Minibinder design against Zixibacteria adenylate kinase

The binder covers a broad surface of adenylate kinase from Zixibacteria. One side is a largely nonpolar patch bordered by arginines. The other is a helix that exposes valines among charged and polar side chains, with acidic and basic loop residues nearby.

Target sequence: MFLILLGPPGSGKGTQARYLESQLKSRHLSSGDILRAAVKNNTELGKKAKSYMDKGELVPDDLMIDFIKTEMADSKSSQGYLLDGFPRNLVQAEKLEQMLAQNGKRIDLVIKFSLPEEMLIKRLTGRLVCPRCNSNFNLFLNPPQREGICDKCGGRLEKRKDDQEEVVRHRIKVYRKQTEPLEEYYRGKKKLAEVNASLSPEEVSQSIQALVRQKASG

Starting binder: MSEEERRERAKRIYKRLLEAYDFGDDDDEDDAEVWSEVIRFFRDYLGSFEPMTLEELLKILKEFID

Predicted complex (target, then binder):
Amino acid sequence: MFLILLGPPGSGKGTQARYLESQLKSRHLSSGDILRAAVKNNTELGKKAKSYMDKGELVPDDLMIDFIKTEMADSKSSQGYLLDGFPRNLVQAEKLEQMLAQNGKRIDLVIKFSLPEEMLIKRLTGRLVCPRCNSNFNLFLNPPQREGICDKCGGRLEKRKDDQEEVVRHRIKVYRKQTEPLEEYYRGKKKLAEVNASLSPEEVSQSIQALVRQKASG
Amino acid sequence: MSEEERRERAKRIYKRLLEAYDFGDDDDEDDAEVWSEVIRFFRDYLGSFEPMTLEELLKILKEFID
Repeated sequence: MFLILLGPPGSGKGTQARYLESQLKSRHLSSGDILRAAVKNNTELGKKAKSYMDKGELVPDDLMIDFIKTEMADSKSSQGYLLDGFPRNLVQAEKLEQMLAQNGKRIDLVIKFSLPEEMLIKRLTGRLVCPRCNSNFNLFLNPPQREGICDKCGGRLEKRKDDQEEVVRHRIKVYRKQTEPLEEYYRGKKKLAEVNASLSPEEVSQSIQALVRQKASG
Repeated sequence: MSEEERRERAKRIYKRLLEAYDFGDDDDEDDAEVWSEVIRFFRDYLGSFEPMTLEELLKILKEFID
């Protein structure tokens, strides 16, 4: 089964990818991890990607498809795939569909992580720093064990000035602008399903597994 | 003087956003600094920040580099 994970920064998408990889026995295909590994290992595809990056150019969509295709060829024992970070636009979504169809495969389900804007703002503005030892925490993503106290050195934690609500609101607007055409594309194909990302990680995982079971029986 | 600094700011921001776009990242603690700088850059040199895609942002920034 082929799943796509869509979610804004702070939505918990990465946490769910780890849960689902184990529970569905699916391979997590993170476009960033694949690209970083290929560049580090100096593979033929990595060399091509690096040449674009060195020129300050986007990695071409066809090259990103080749990365995904190669990872799928290496993972024949997997029961499915979890795509993360790709596709990011309609051109990529269409090219992905074409590549899968050539191999007799398709995207089965697209999971949209939904979160109230106020909660997303809280998660993104919850960043804390210890001025004594420079350790970083987050009230919602990586909270300290004791409120306001650094786990490492016992110093008093402070909020970062750069985590302004205004900046976070603009990030959310950019994300929505970027993802809206993808959501419409997959909704039109009746493949988009939303999950409530404000729930606990375990509850979110259960919701996704229920959607996967429903899709597999239909 | 200000034009050379503007161009160097644009280059720095462009490189960081390009990497974020190509690598696709779901844990973004370090991205807050990039986004603060993007918004300030647009306010300083374009007067405001309007919602747009990452591809549109990169295109605009490249015009300040080239």

The binder has 66 residues, with helix 1 against the patch, an acidic loop leading to helix 2 against the target helix, and a further loop leading to helix 3. Each mutant is compared with the parent sequence, meaning the best design so far. All structures and outcomes here are computed predictions, untested by experiment.

Mutant 1. After I to N at position 39, predicted affinity is maintained. In helix 2, the isoleucine rests against target V167 and H170. The similarly sized asparagine still reaches V167 and hydrogen bonds to H170, which may offset the loss of nonpolar surface. Other contacts shift, including the loss of salt bridges to target R160 and E166. The swap is not kept.

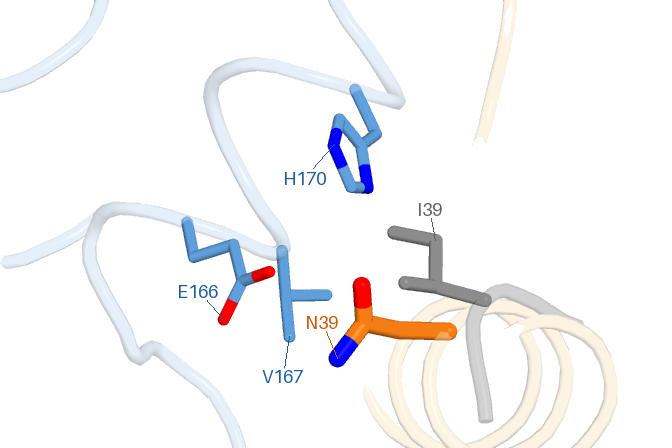
I to N at position 39 beside target E166, V167 and H170, with the old side chain gray, the new one orange and target residues blue. These views use one predicted model apiece and draw its polar contacts as dashes; the text counts only contacts that most of the models share.

Mutant 2. For T to P at position 53, the affinity prediction is an improvement over the parent sequence. The threonine, in the loop before helix 3, lies against target K177 and Q178, while proline touches only K177. Nearby, binder P51 gains contact with target V174. Proline restricts the backbone, so it may hold the loop in a shape that suits the target helix. This mutant becomes the parent sequence.

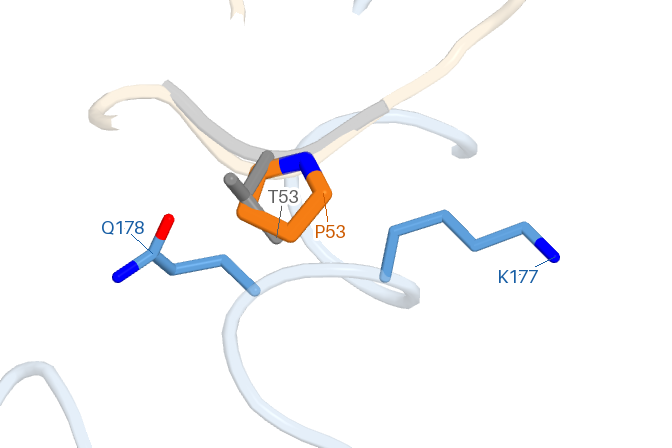
T to P at position 53, with target K177 and Q178.

Mutant 3. F to L at position 23 is expected to leave binding as it is. At the end of helix 1, the phenylalanine spreads across target G32, L35, R36 and M53. Leucine retains G32 and L35 and the backbone hydrogen bond to G32, but gives up the others and a backbone bond to target S31. The full reach of the ring appears dispensable. F23 stays in the binder.

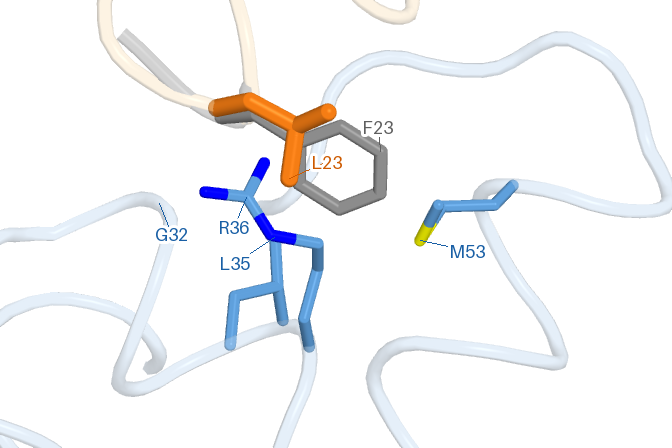
F to L at position 23, with target G32, L35, R36 and M53.

Mutant 4. Relative to the parent sequence, P to E at position 53 seems to strongly disfavor complex formation in the model. Proline sits against target K177, and although glutamate could in principle pair with that lysine, the mutant has no reliable placement on the target. Since threonine also works here, lost rigidity is unlikely to be the whole story. A long, charged side chain may suit this loop poorly. Proline is retained.

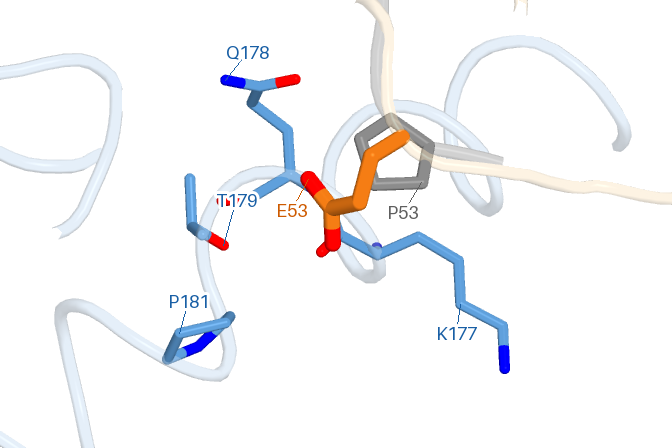
P to E at position 53, laid onto the earlier design's pose, with target K177, Q178, T179 and P181.

Mutant 5. When F to I at position 23 is introduced, predicted binding holds steady. Isoleucine keeps the backbone bond to target G32 and touches G32 and R36, letting go of L35 and M53. Together with the leucine result, this suggests that several sizeable hydrophobic side chains can serve here. The parent sequence is unchanged.

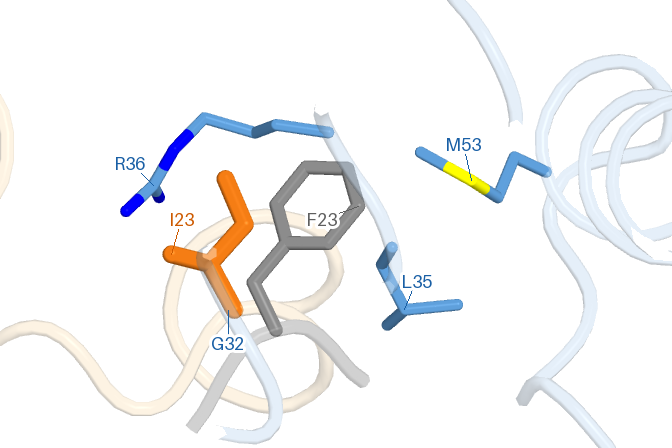
F to I at position 23, with target G32, L35, R36 and M53.

Mutant 6. The bottom line on D to Q at position 30 is that computed binding is unaffected. This aspartate in the acidic loop only grazes target R127 and R160, and glutamine only brushes R160. With so little contact, removing the charge probably costs little at this stage. The swap is set aside.

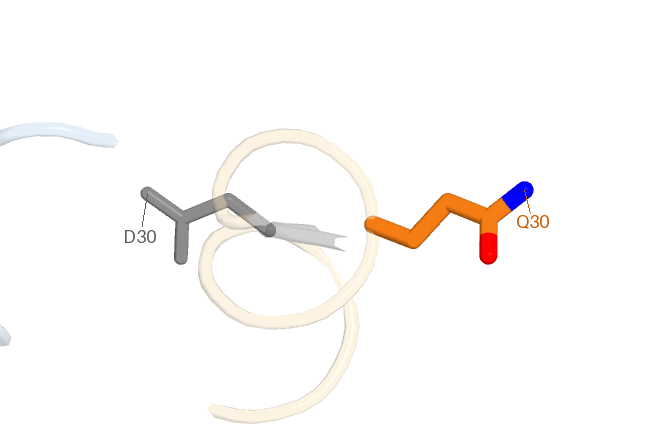
D to Q at position 30, with the old binder laid onto the new pose and no target residue near enough to draw.

Mutant 7. Following L to D at position 54, predicted affinity drops sharply. The leucine, at the start of helix 3, hydrogen bonds to target Q178 through its backbone, and with aspartate the model cannot settle on a bound arrangement. Aspartate could make the same backbone bond, so that contact does not explain the result. The leucine side chain may instead support the binder's fold, where a charge would be costly. Leucine stays.

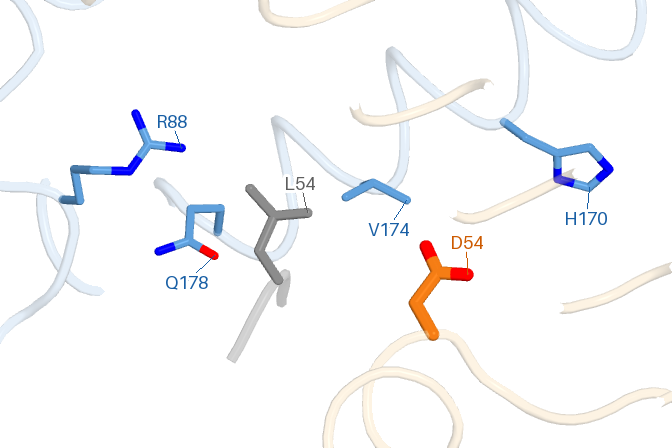
L to D at position 54, laid onto the earlier design's pose, with target R88, H170, V174 and Q178.

Mutant 8. For E to R at position 33, predicted affinity shows no real departure from the parent sequence. The glutamate in helix 2 lies near the like charge of target D162, while arginine lies near the like charge of target R160. Reversing the charge apparently trades one repulsion for another. The swap is not adopted.

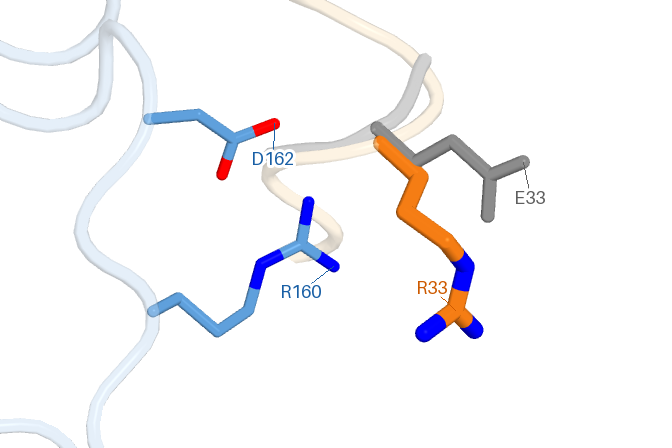
E to R at position 33, with target R160 and D162.

Mutant 9. Y to E at position 21 is predicted to weaken binding. This helix 1 tyrosine lies against target L58 and R88, with hydrogen bonds to R88 and N89. Glutamate still touches L58 and R88 and forms a salt bridge with R88, but those hydrogen bonds disappear. So do the bonds from binder D22 and F23 to target V59, S31 and G32. The ring probably seats this end of the helix better than a charge pair does, and it is retained.

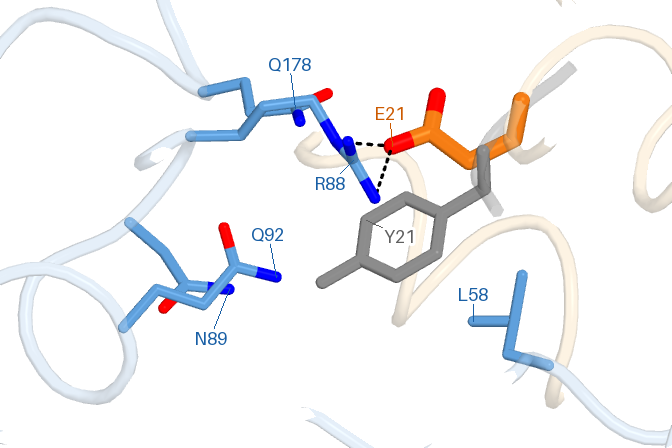
Y to E at position 21, with target L58, R88, N89, Q92 and Q178.

Mutant 10. Against the parent sequence, F to K at position 49 appears to heavily disfavor the modelled complex. The phenylalanine, in the loop after helix 2, covers target H170 and V174. With lysine, no dependable bound structure emerges. A flexible, charged chain is likely a poor substitute for a flat ring over this valine and histidine. The swap is dropped.

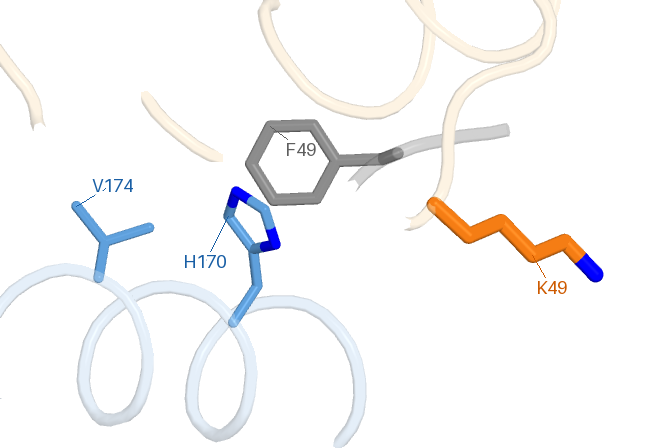
F to K at position 49, with target H170 and V174.

Mutant 11. With D to Y at position 22, predicted binding improves. The aspartate in helix 1 touches only target V59, hydrogen bonding to its backbone. Tyrosine preserves that bond and also lies against target L35, M53 and L58. Covering this hydrophobic patch with a ring plausibly outweighs the hydrogen bonds that binder Y21 and F23 lose to target N89, S31 and G32. The swap joins P53 in the parent sequence.

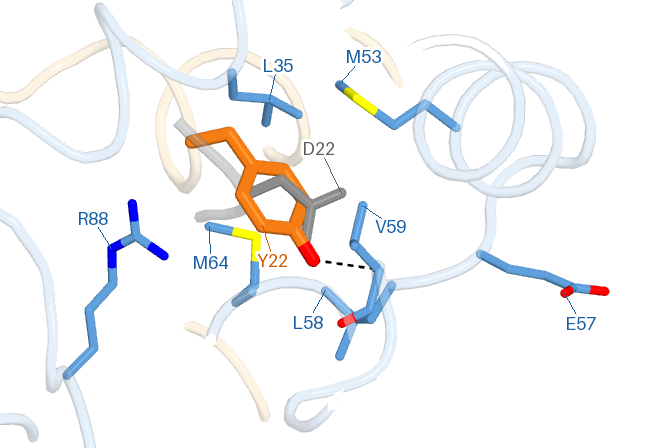
D to Y at position 22, with target L35, M53, E57, L58, V59, M64 and R88.

Mutant 12. The upshot of I to A at position 39 is much poorer predicted binding. Isoleucine reaches target V167 and H170, whereas alanine makes no consistent contact. Binder F49 and P51 also come away from target V174. Because asparagine was tolerated in an earlier parent sequence, the position seems to need enough bulk to reach the target helix more than it needs strict hydrophobicity. Isoleucine remains.

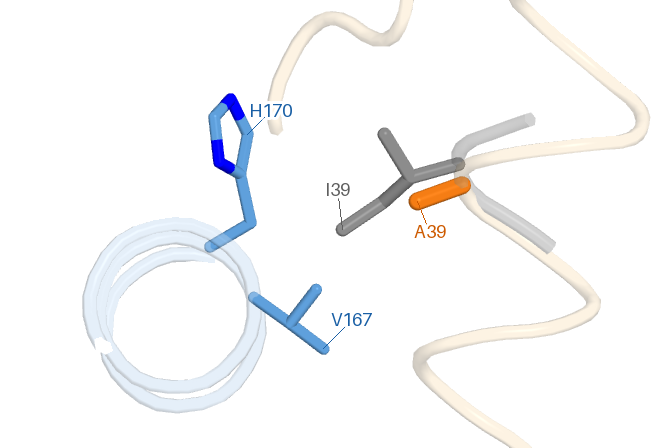
I to A at position 39, with target V167 and H170.

Mutant 13. After A to L at position 32, predicted affinity increases. The alanine in helix 2 touches only target D162. Leucine extends to target D163, V167, V168 and R171 as well, probably filling space that a methyl group leaves open beside the valines. Binder S36 now meets target D162 and V167, and the backbone of binder D30 bonds to target R127. The swap is carried forward with Y22 and P53.

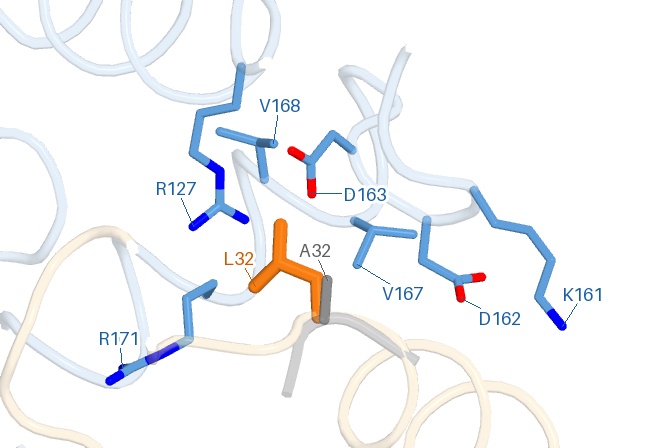
A to L at position 32, with target R127, K161, D162, D163, V167, V168 and R171.

Mutant 14. For S to A at position 36, computed affinity is about level with the parent sequence. Both residues fit against target D162 and V167 from helix 2, but only serine hydrogen bonds to D162. That bond seems to add little, perhaps because water competes for it. Serine stays.

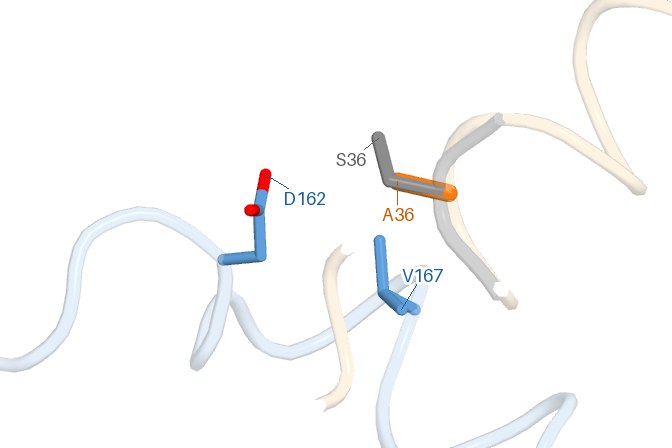
S to A at position 36, with target D162 and V167.

Mutant 15. P to R at position 51 is expected to weaken binding greatly. The loop proline rests on target K173 and V174. Arginine keeps K173 and hydrogen bonds to target H170, but leaves V174. Farther off, binder D30 loses its bonds to target R127 and R171, with binder D31 taking over the R171 salt bridge, and binder L32 loses target D162. A looser loop and a positive charge beside the target's lysine may both contribute. The swap is discarded.

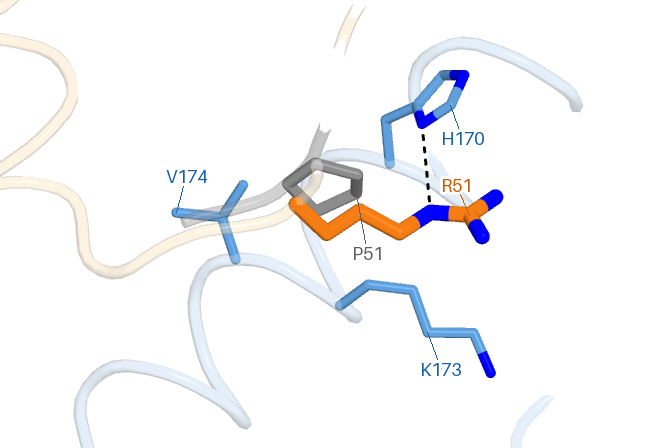
P to R at position 51, with target H170, K173 and V174.

Mutant 16. Relative to the parent sequence, L to M at position 18 seems to leave predicted complex formation unaffected. This helix 1 leucine touches target G56 and L58, while methionine touches target M53 instead. One nonpolar contact appears to stand in for another, and the swap is not kept.

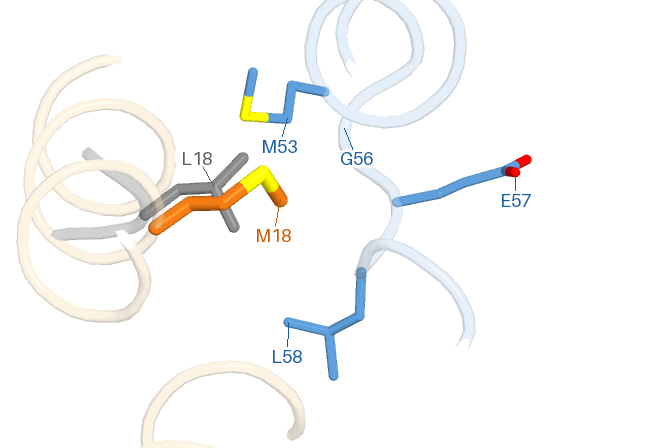
L to M at position 18, with target M53, G56, E57 and L58.

Mutant 17. When L to V at position 18 is introduced, modelled binding stays about the same. The shorter valine still reaches target G56 and L58, which may be all this position requires. Binder Y22 loses target M53 and binder K62 loses its hydrogen bond to target G56, at no evident cost. The parent sequence stands.

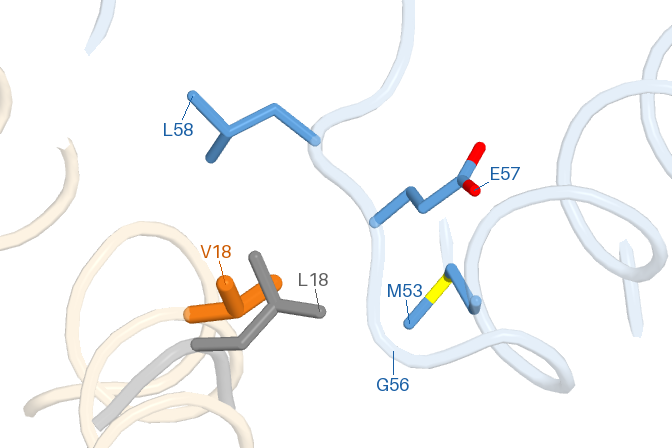
L to V at position 18, with target M53, G56, E57 and L58.

Mutant 18. In short, L to I at position 18 leaves predicted binding unaffected. Isoleucine keeps target L58 but not G56, and the bond from binder K62 to G56 again disappears. The position seems indifferent to shape among the nonpolar residues tried. Leucine is retained.

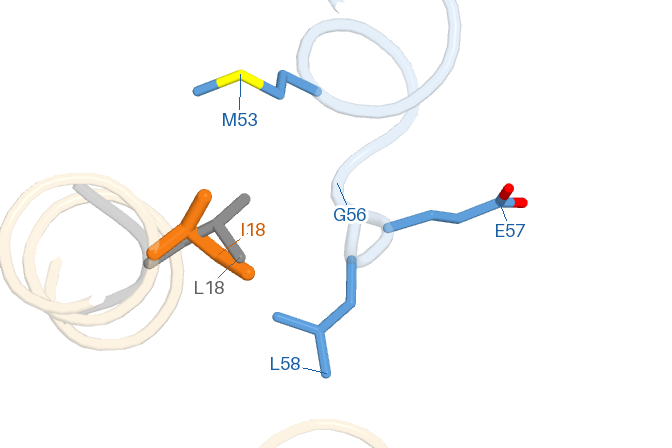
L to I at position 18, with target M53, G56, E57 and L58.

The best design overall is mutant 13, which combines T to P at position 53, D to Y at position 22 and A to L at position 32. It is predicted to bind far better than the starting binder, and its interface is modelled with confidence.

Final binder: MSEEERRERAKRIYKRLLEAYYFGDDDDEDDLEVWSEVIRFFRDYLGSFEPMPLEELLKILKEFID

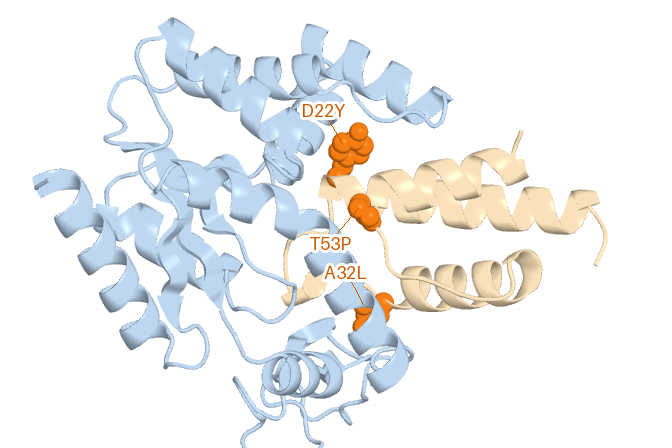
The whole final complex, with the target pale blue, the binder pale orange and side chains that differ from the start as orange spheres.

The predictions favor a binder that covers the nonpolar surface on both sides of this site. On the patch around target L35, M53, L58 and V59, they favor tyrosine over an acidic residue at binder positions 21 and 22, while positions 18 and 23 accept various hydrophobic side chains. Along the target helix from V167 to Q178, they favor leucine at binder position 32, a side chain large enough to make contact at 39, phenylalanine at 49, prolines at 51 and 53, and leucine at 54.

The polar swaps tried at binder positions 30 and 33, and removing the hydroxyl at 36, make little predicted difference. The predictions argue against shrinking position 39 to alanine and against the charged residues tried at 21, 49, 51, 53 and 54, even where these offer a new salt bridge or hydrogen bond.